The target is an outer membrane beta-barrel protein from a Gemmatimonadota bacterium.

Target sequence: MRTVLFAALLAATVPTLASAQGGSFETTLGGGVTIPMGNTADLYETGFHGAASIGYRALDSKVAFKLHASLHRLNQDAFTDAHANVFAAFVRADLDVSPMAYVIGGVGIVRNENQAVVSGVRFTNTNSDPAMTAGMGIRFGKNLFAEGRLMYGFGDPKSTLIPITVGLRF

Starting binder sequence: DEELEERFLELAARYVEVFAAAIEVAADDGGGDDDDDERYALASAYMVELAELLAEMIEVYLELLRREDDDDHQ

Predicted structure:
């Protein structure tokens, strides 16, 4: 249903453009664990990440639009000096489904920097892929949040990560 | 309007179901299976369905908001 998707995207952007003075900006800072899945889990252990966002919510709206960035570090145990740094940037929509709970959808890019040492020589492979994210979260107190996401890169190699983030909202 | 509110909650429940299914596909142990194209297509389909569900939930929310404005402008 392409028309429904377009209409939703257009409808979601129009109130933001029309009502800048009536809304508020939201900023978040957080971090947590990054759980690799599928083929990524064959190579890496659970890692960690930091994340930040800036977004806009029209006055009394259940929808916030965010630019979200995160940096993840995944290591392989033992003798392998393999590691991955994953930088991700998303345009997200967060939609409140109850006073505390929200769902997350977004599109963006992931940049993977994979590094390994072979015969004393360090190799670095870098690629950037289009990506989607989906998830849900909760807010508690005035400034706290926790959320879980699926971060899926559509490139080659595929990256499938589940970041779990806790943090602060301002 | 009760029918739109019921639809919003139905979509939210469906979103949770599809999200759980997407996590299961992502967590599936691919030991020995070389059919990455089929797994890739399944995961992509779930991600697209989640995006469509979110878009539909937003559409329903905006309609609920529009009807609230019209009804409460007495």
């Amino acid at each position: 249903m392409r028309t429904v998707l377009f209409a939703a995207l257009l409808a979601a952007t129009v109130p933001t453009l029309a009502s800048a003075q009536g809304g508020s900006f939201e900023t978040t800072l957080g971090g947590g664990v990054t759980i690799p899945m599928g083929n990524t889990a064959d190579l890496y252990e659970t890692g960690f990440h930091g994340a930040a966002s800036i977004g806009y919510r029209a006055l009394d709206s259940k929808v916030a639009f965010k630019l979200h960035a995160s940096l993840h570090r995944l290591n392989q145990d033992a003798f392998t000096d393999a590691h991955a740094n994953v930088f991700a940037a998303f345009v997200r929509a967060d939609l409140d489904v109850s006073p505390m709970a929200y769902v997350i959808g977004g599109v963006g890019i992931v940049r993977n920097e994979n590094q390994a040492v072979v015969s004393g020589v360090r190799f670095t492979n870098t690629n950037s892929d289009p990506a989607m994210t989906a998830g849900m979260g909760i807010r508690f107190g005035k400034n706290l949040f926790a959320e879980g996401r699926l971060m899926y890169g559509f490139g080659d190699p595929k990256s499938t990560l589940i970041p779990i983030t806790v943090g602060l909202r301002f | 309007d009760e029918e739109l509110e019921e639809r919003f909650l139905e979509l939210a429940a469906r979103y949770v179901e599809v999200f759980a299914a997407a996590i299961e596909v992502a967590a599936d142990d691919g030991g020995g299976d070389d059919d990455d194209d089929e797994r890739y297509a399944l995961a992509s389909a779930y991600m697209v369905e989640l995006a469509e569900l979110l878009a539909e939930m937003i559409e329903v929310y905006l309609e609920l908001l529009r009807r609230e404005d019209d009804d409460d402008h007495q």

All structures and effects described here are computed predictions, and none has been confirmed by experiment.

## Ala51Asn

Problem: What does Ala51Asn, in the binder's second helix, do?

Solution: Predicted affinity rises sharply, and this variant becomes the working design. Ala51 only grazes target Met132, whereas Asn51 packs against it and hydrogen-bonds to the backbone of target Gly106 and Thr133. The amide probably anchors the helix to these strands as a methyl group cannot.

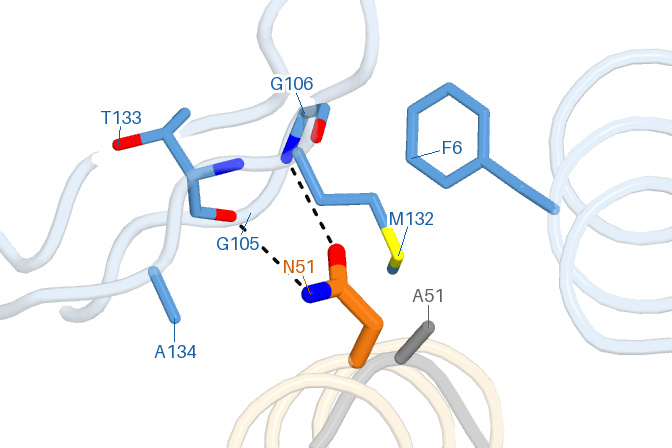
Ala51Asn, with the old side chain gray, the new one orange, and target residues including Gly106, Met132 and Thr133 blue. Only one of the repeated predictions is pictured each time, with dashes for its possible hydrogen bonds; the text follows the consensus of the predictions, so the two can differ.

## Tyr61Val

Problem: How does Tyr61Val, late in the second helix, fare?

Solution: It ranks far lower and is discarded. Tyr61 lies against target Lys62 and Val63 and hydrogen-bonds to the Lys62 backbone. Valine may be a poor substitute at this loop, but the variant cannot be placed reliably, so its contacts are unknown.

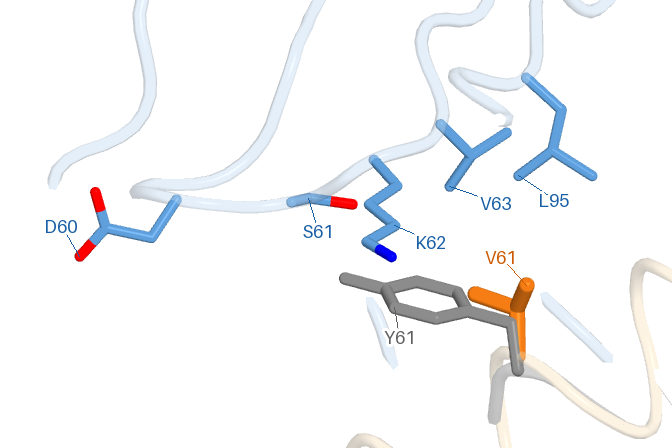
Tyr61Val laid onto the earlier pose, near target Lys62 and Val63.

## Ala22Gly and Arg39Gln

Problem: What follows from Ala22Gly in the first helix and Arg39Gln in the second?

Solution: The calculation disfavors the pair, and neither is kept. Both positions make only glancing contact before and after, while binder Ile58 loses its packing against target Leu95. Glycine may destabilize the helix, though the two effects cannot be separated.

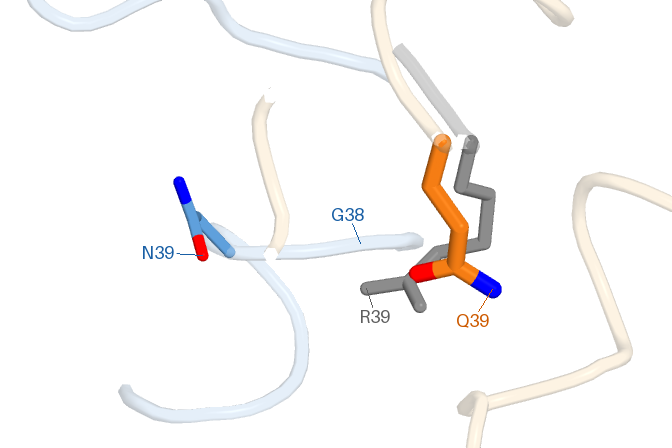
Arg39Gln beside target Gly38 and Asn39.

## Arg39Phe and Tyr61Glu

Problem: How do Arg39Phe and Tyr61Glu, far apart on the second helix, act together?

Solution: They give a much poorer predicted binder and are dropped. Phe39 gains packing against target Met37 and Gly38. Glu61 still touches target Lys62 but loses the backbone hydrogen bond and the Val63 contact. This variant alone cannot show which mutation is responsible.

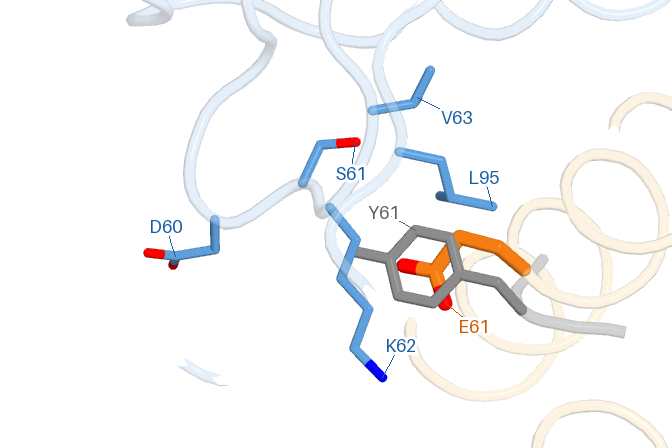
Tyr61Glu with target Lys62 and Val63.

## Phe19His and Tyr40Asp

Problem: What is the effect of Phe19His in the first helix with Tyr40Asp in the second?

Solution: The predicted effect is strongly negative, so the working design stands. His19 keeps contact with target Gly135 and Met136 but loses Leu150. Asp40 trades packing against target Lys158 for hydrogen bonds to Asn39 and Tyr152. Binder Phe8, Tyr15 and Ile23 also lose contacts, suggesting that the new bonds cannot offset poorer packing.

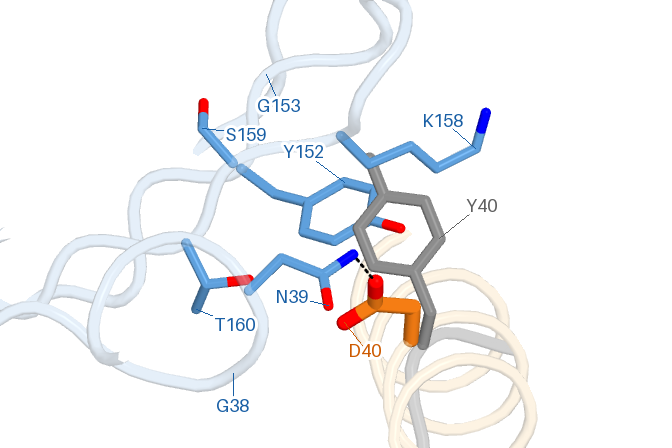
Tyr40Asp among target Asn39, Tyr152 and Lys158.

## Tyr15Asp and Val16Ala

Problem: Where do the first-helix mutations Tyr15Asp and Val16Ala leave the design?

Solution: Predicted affinity falls steeply, and both are discarded. Tyr15 rests on target Val103, Gly135 and Met136 and hydrogen-bonds to the backbone of Ile104 and Gly135, while binder Val16 touches target Met136. No dependable arrangement emerges for the variant. Smaller side chains and a new charge probably suit this nonpolar patch badly.

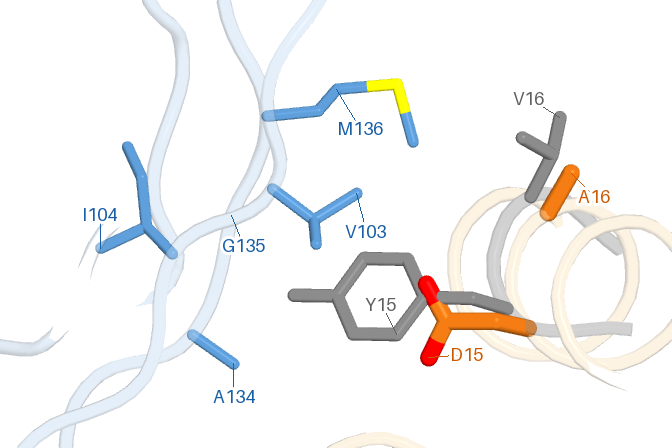
Tyr15Asp and Val16Ala laid onto the earlier pose, near target Val103 and Met136.

## Ile58Glu

Problem: What happens with Ile58Glu in the second helix?

Solution: It is heavily disfavored by the calculation and left out. Ile58 packs against target Leu95, whereas the variant has no reliable placement. A likely cause is the cost of burying a carboxylate against a hydrophobic surface.

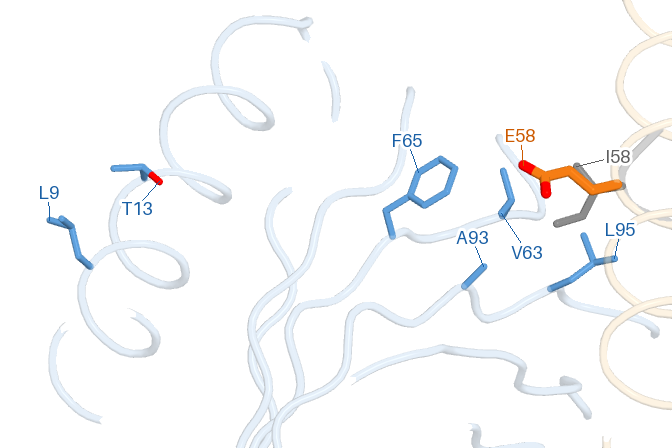
Ile58Glu near target Val63, Ala93 and Leu95.

## Tyr61Glu

Problem: What does Tyr61Glu do by itself?

Solution: Predicted affinity is essentially unchanged, and the mutation is not adopted. Glu61 retains packing against target Lys62 without tyrosine's hydrogen bond, so that bond appears dispensable. The earlier large loss therefore probably comes from Arg39Phe or from the combination.

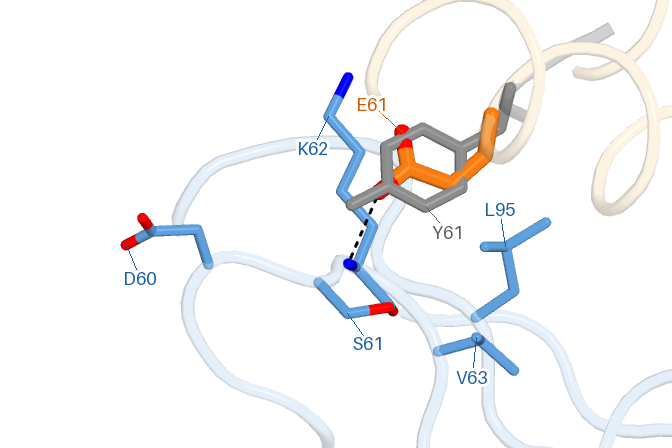
Tyr61Glu beside target Ser61, Lys62 and Val63.

## Tyr15Phe and Ser44Met

Problem: How does Tyr15Phe in the first helix combine with Ser44Met in the second?

Solution: The variant ranks about level, leaving the working design as it is. Phe15 keeps contact with target Val103 and Met136 but loses the hydrogen bonds to the backbone. Met44 packs against target Tyr152 and Phe154, which serine only brushes. A loss and a gain may cancel, or both may be small.

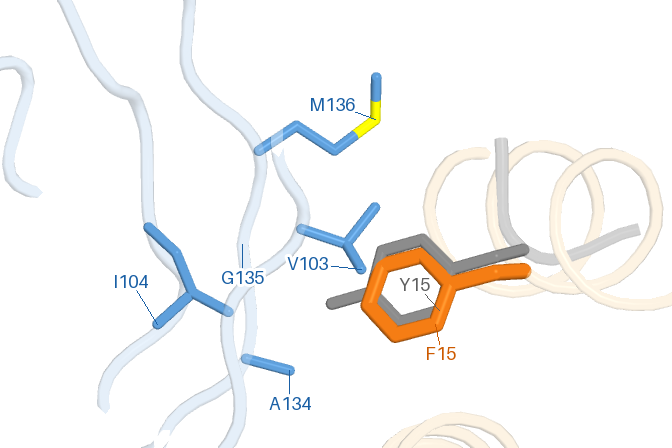
Tyr15Phe with target Val103, Ile104, Gly135 and Met136.

## Ser44Val and Leu50Lys

Problem: What comes of Ser44Val and Leu50Lys, both in the second helix?

Solution: The result is a far poorer predicted binder, which is set aside. Leu50 normally covers target Ala134, and the variant's placement is too uncertain to reveal contacts. Lysine's charge on that nonpolar spot is a plausible cause, though Val44 may contribute.

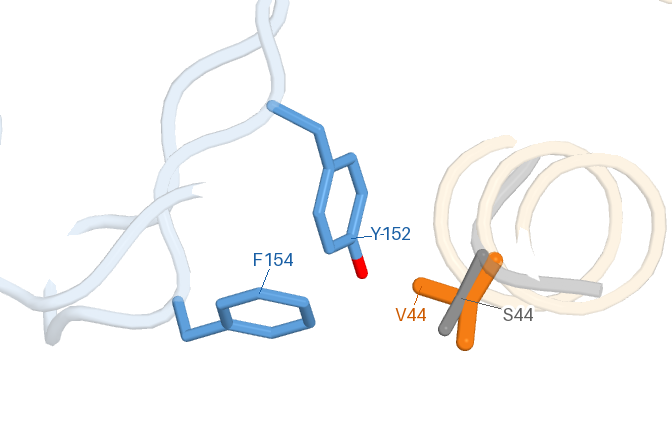
Ser44Val laid onto the earlier pose, beside target Tyr152 and Phe154.

## Tyr40His

Problem: How does the design respond to Tyr40His, early in the second helix?

Solution: The predicted effect is positive, and His40 joins Asn51 in the working design. Histidine preserves tyrosine's packing against target Lys158 and adds hydrogen bonds to Asn39 and Tyr152. Binder Ser44 also gains a bond to target Tyr152. The compact polar ring seems to supply bonding without sacrificing packing.

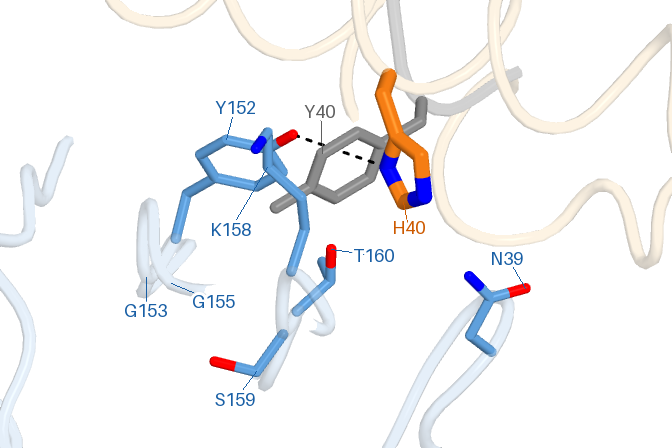
Tyr40His among target Asn39, Tyr152 and Lys158.

## Ile23Glu

Problem: What does Ile23Glu do in the first helix?

Solution: The predicted effect is neutral, and isoleucine stays. Ile23 packs against target Leu150 and Ile162, while Glu23 merely skims them and Met37. That packing apparently contributes little, and the charge may escape burial.

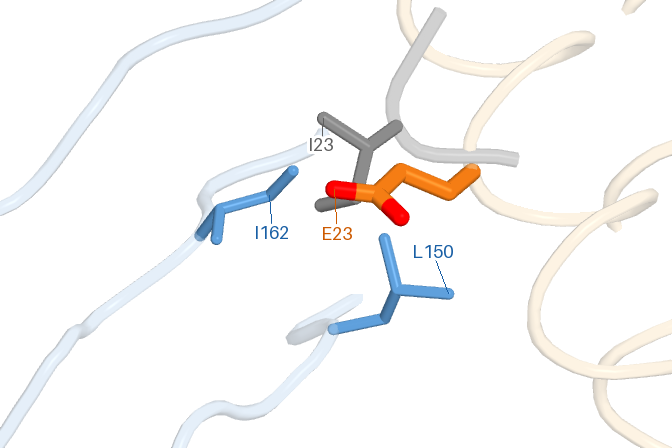
Ile23Glu near target Leu150 and Ile162.

## Tyr61Met

Problem: Where does the second-helix mutation Tyr61Met rank?

Solution: It ranks much lower and is dropped. Tyr61 now touches target Ser61 and Lys62 and bonds to the Lys62 backbone, but the variant yields no trustworthy pose. Since glutamate is tolerated and valine and methionine are not, this position may need a polar group.

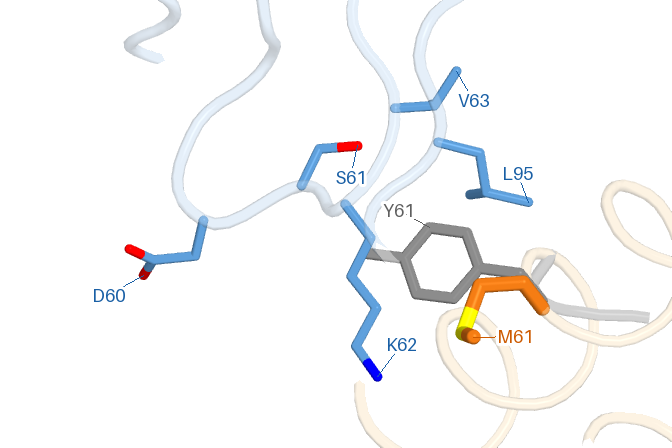
Tyr61Met laid onto the earlier pose, near target Ser61 and Lys62.

## Ala43Leu and Ser44Thr

Problem: What results from the neighboring second-helix mutations Ala43Leu and Ser44Thr?

Solution: The pair is favored by the calculation, and both enter the working design. Leu43, like alanine, rests on target Tyr152. Thr44 exchanges serine's hydrogen bond to that residue for packing against target Phe154. Binder Phe19 gains contact with target Ala134, while His40 loses its bond to target Asn39. Fuller coverage of the aromatic rings may explain the gain, but neither mutation is tested alone.

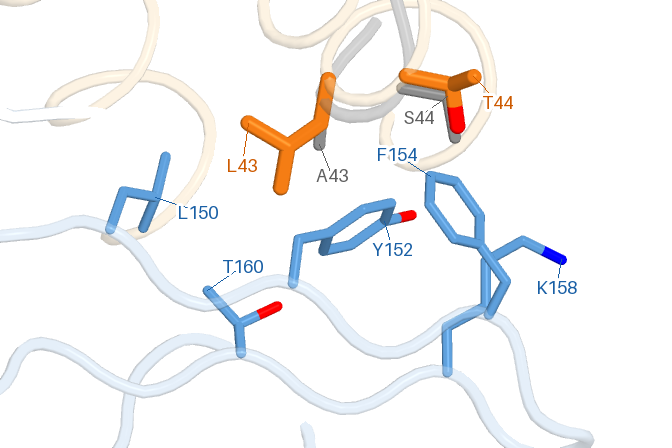
Ala43Leu and Ser44Thr with target Tyr152 and Phe154.

## Ile23Val

Problem: How does Ile23Val fare in the first helix?

Solution: Predicted affinity holds about steady, and the working design is retained. The shorter valine keeps contact with target Leu150 but loses Ile162, again suggesting a tolerant position.

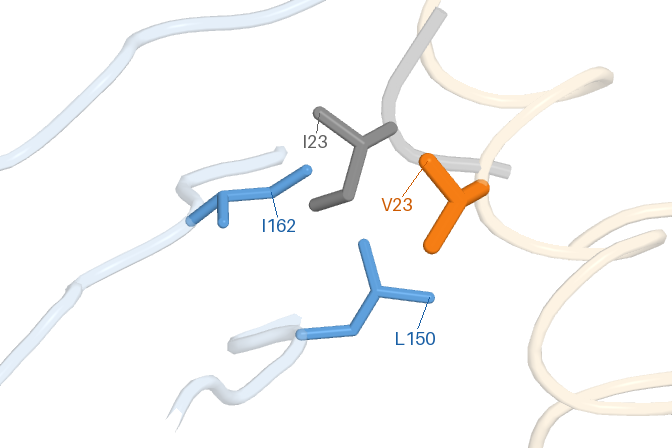
Ile23Val beside target Leu150 and Ile162.

## What the target wants

The best design carries Tyr40His, Ala43Leu, Ser44Thr and Ala51Asn. It ranks far above the start and has a confidently predicted interface.

Final binder sequence: DEELEERFLELAARYVEVFAAAIEVAADDGGGDDDDDERHALLTAYMVELNELLAEMIEVYLELLRREDDDDHQ

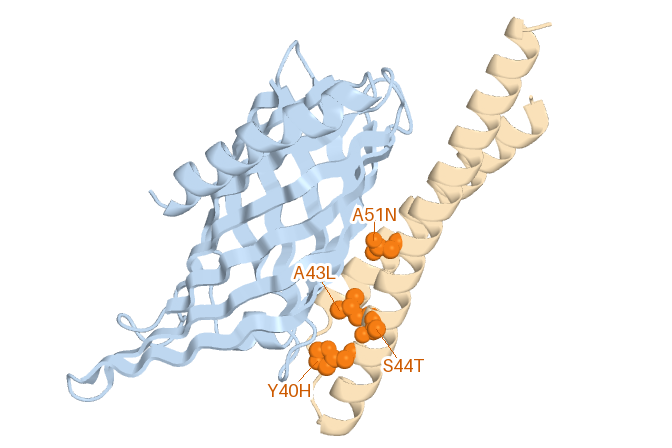
The final complex, with the target pale blue, the binder pale orange and the mutated side chains as orange spheres.

The predictions favor hydrophobic side chains along the target's strands. Binder Phe8, Leu54, Met57 and Ile58 gather around target Leu95, while binder Phe19, Met47 and Leu50 cover target Ala134. Within this face, a neutral polar group that reaches the target backbone can help greatly, as Asn51 does. Position 15 appears to suit an aromatic ring.

Near target Tyr152 and Phe154, the calculation favors histidine at binder position 40, with leucine and threonine together at 43 and 44. Position 61 accepts tyrosine or glutamate, and position 23 tolerates valine or glutamate.

The predictions argue against valine or methionine at 61 and glutamate at 58. Asp15, His19, Phe39 and Lys50 also warrant caution, though each appears only alongside another mutation.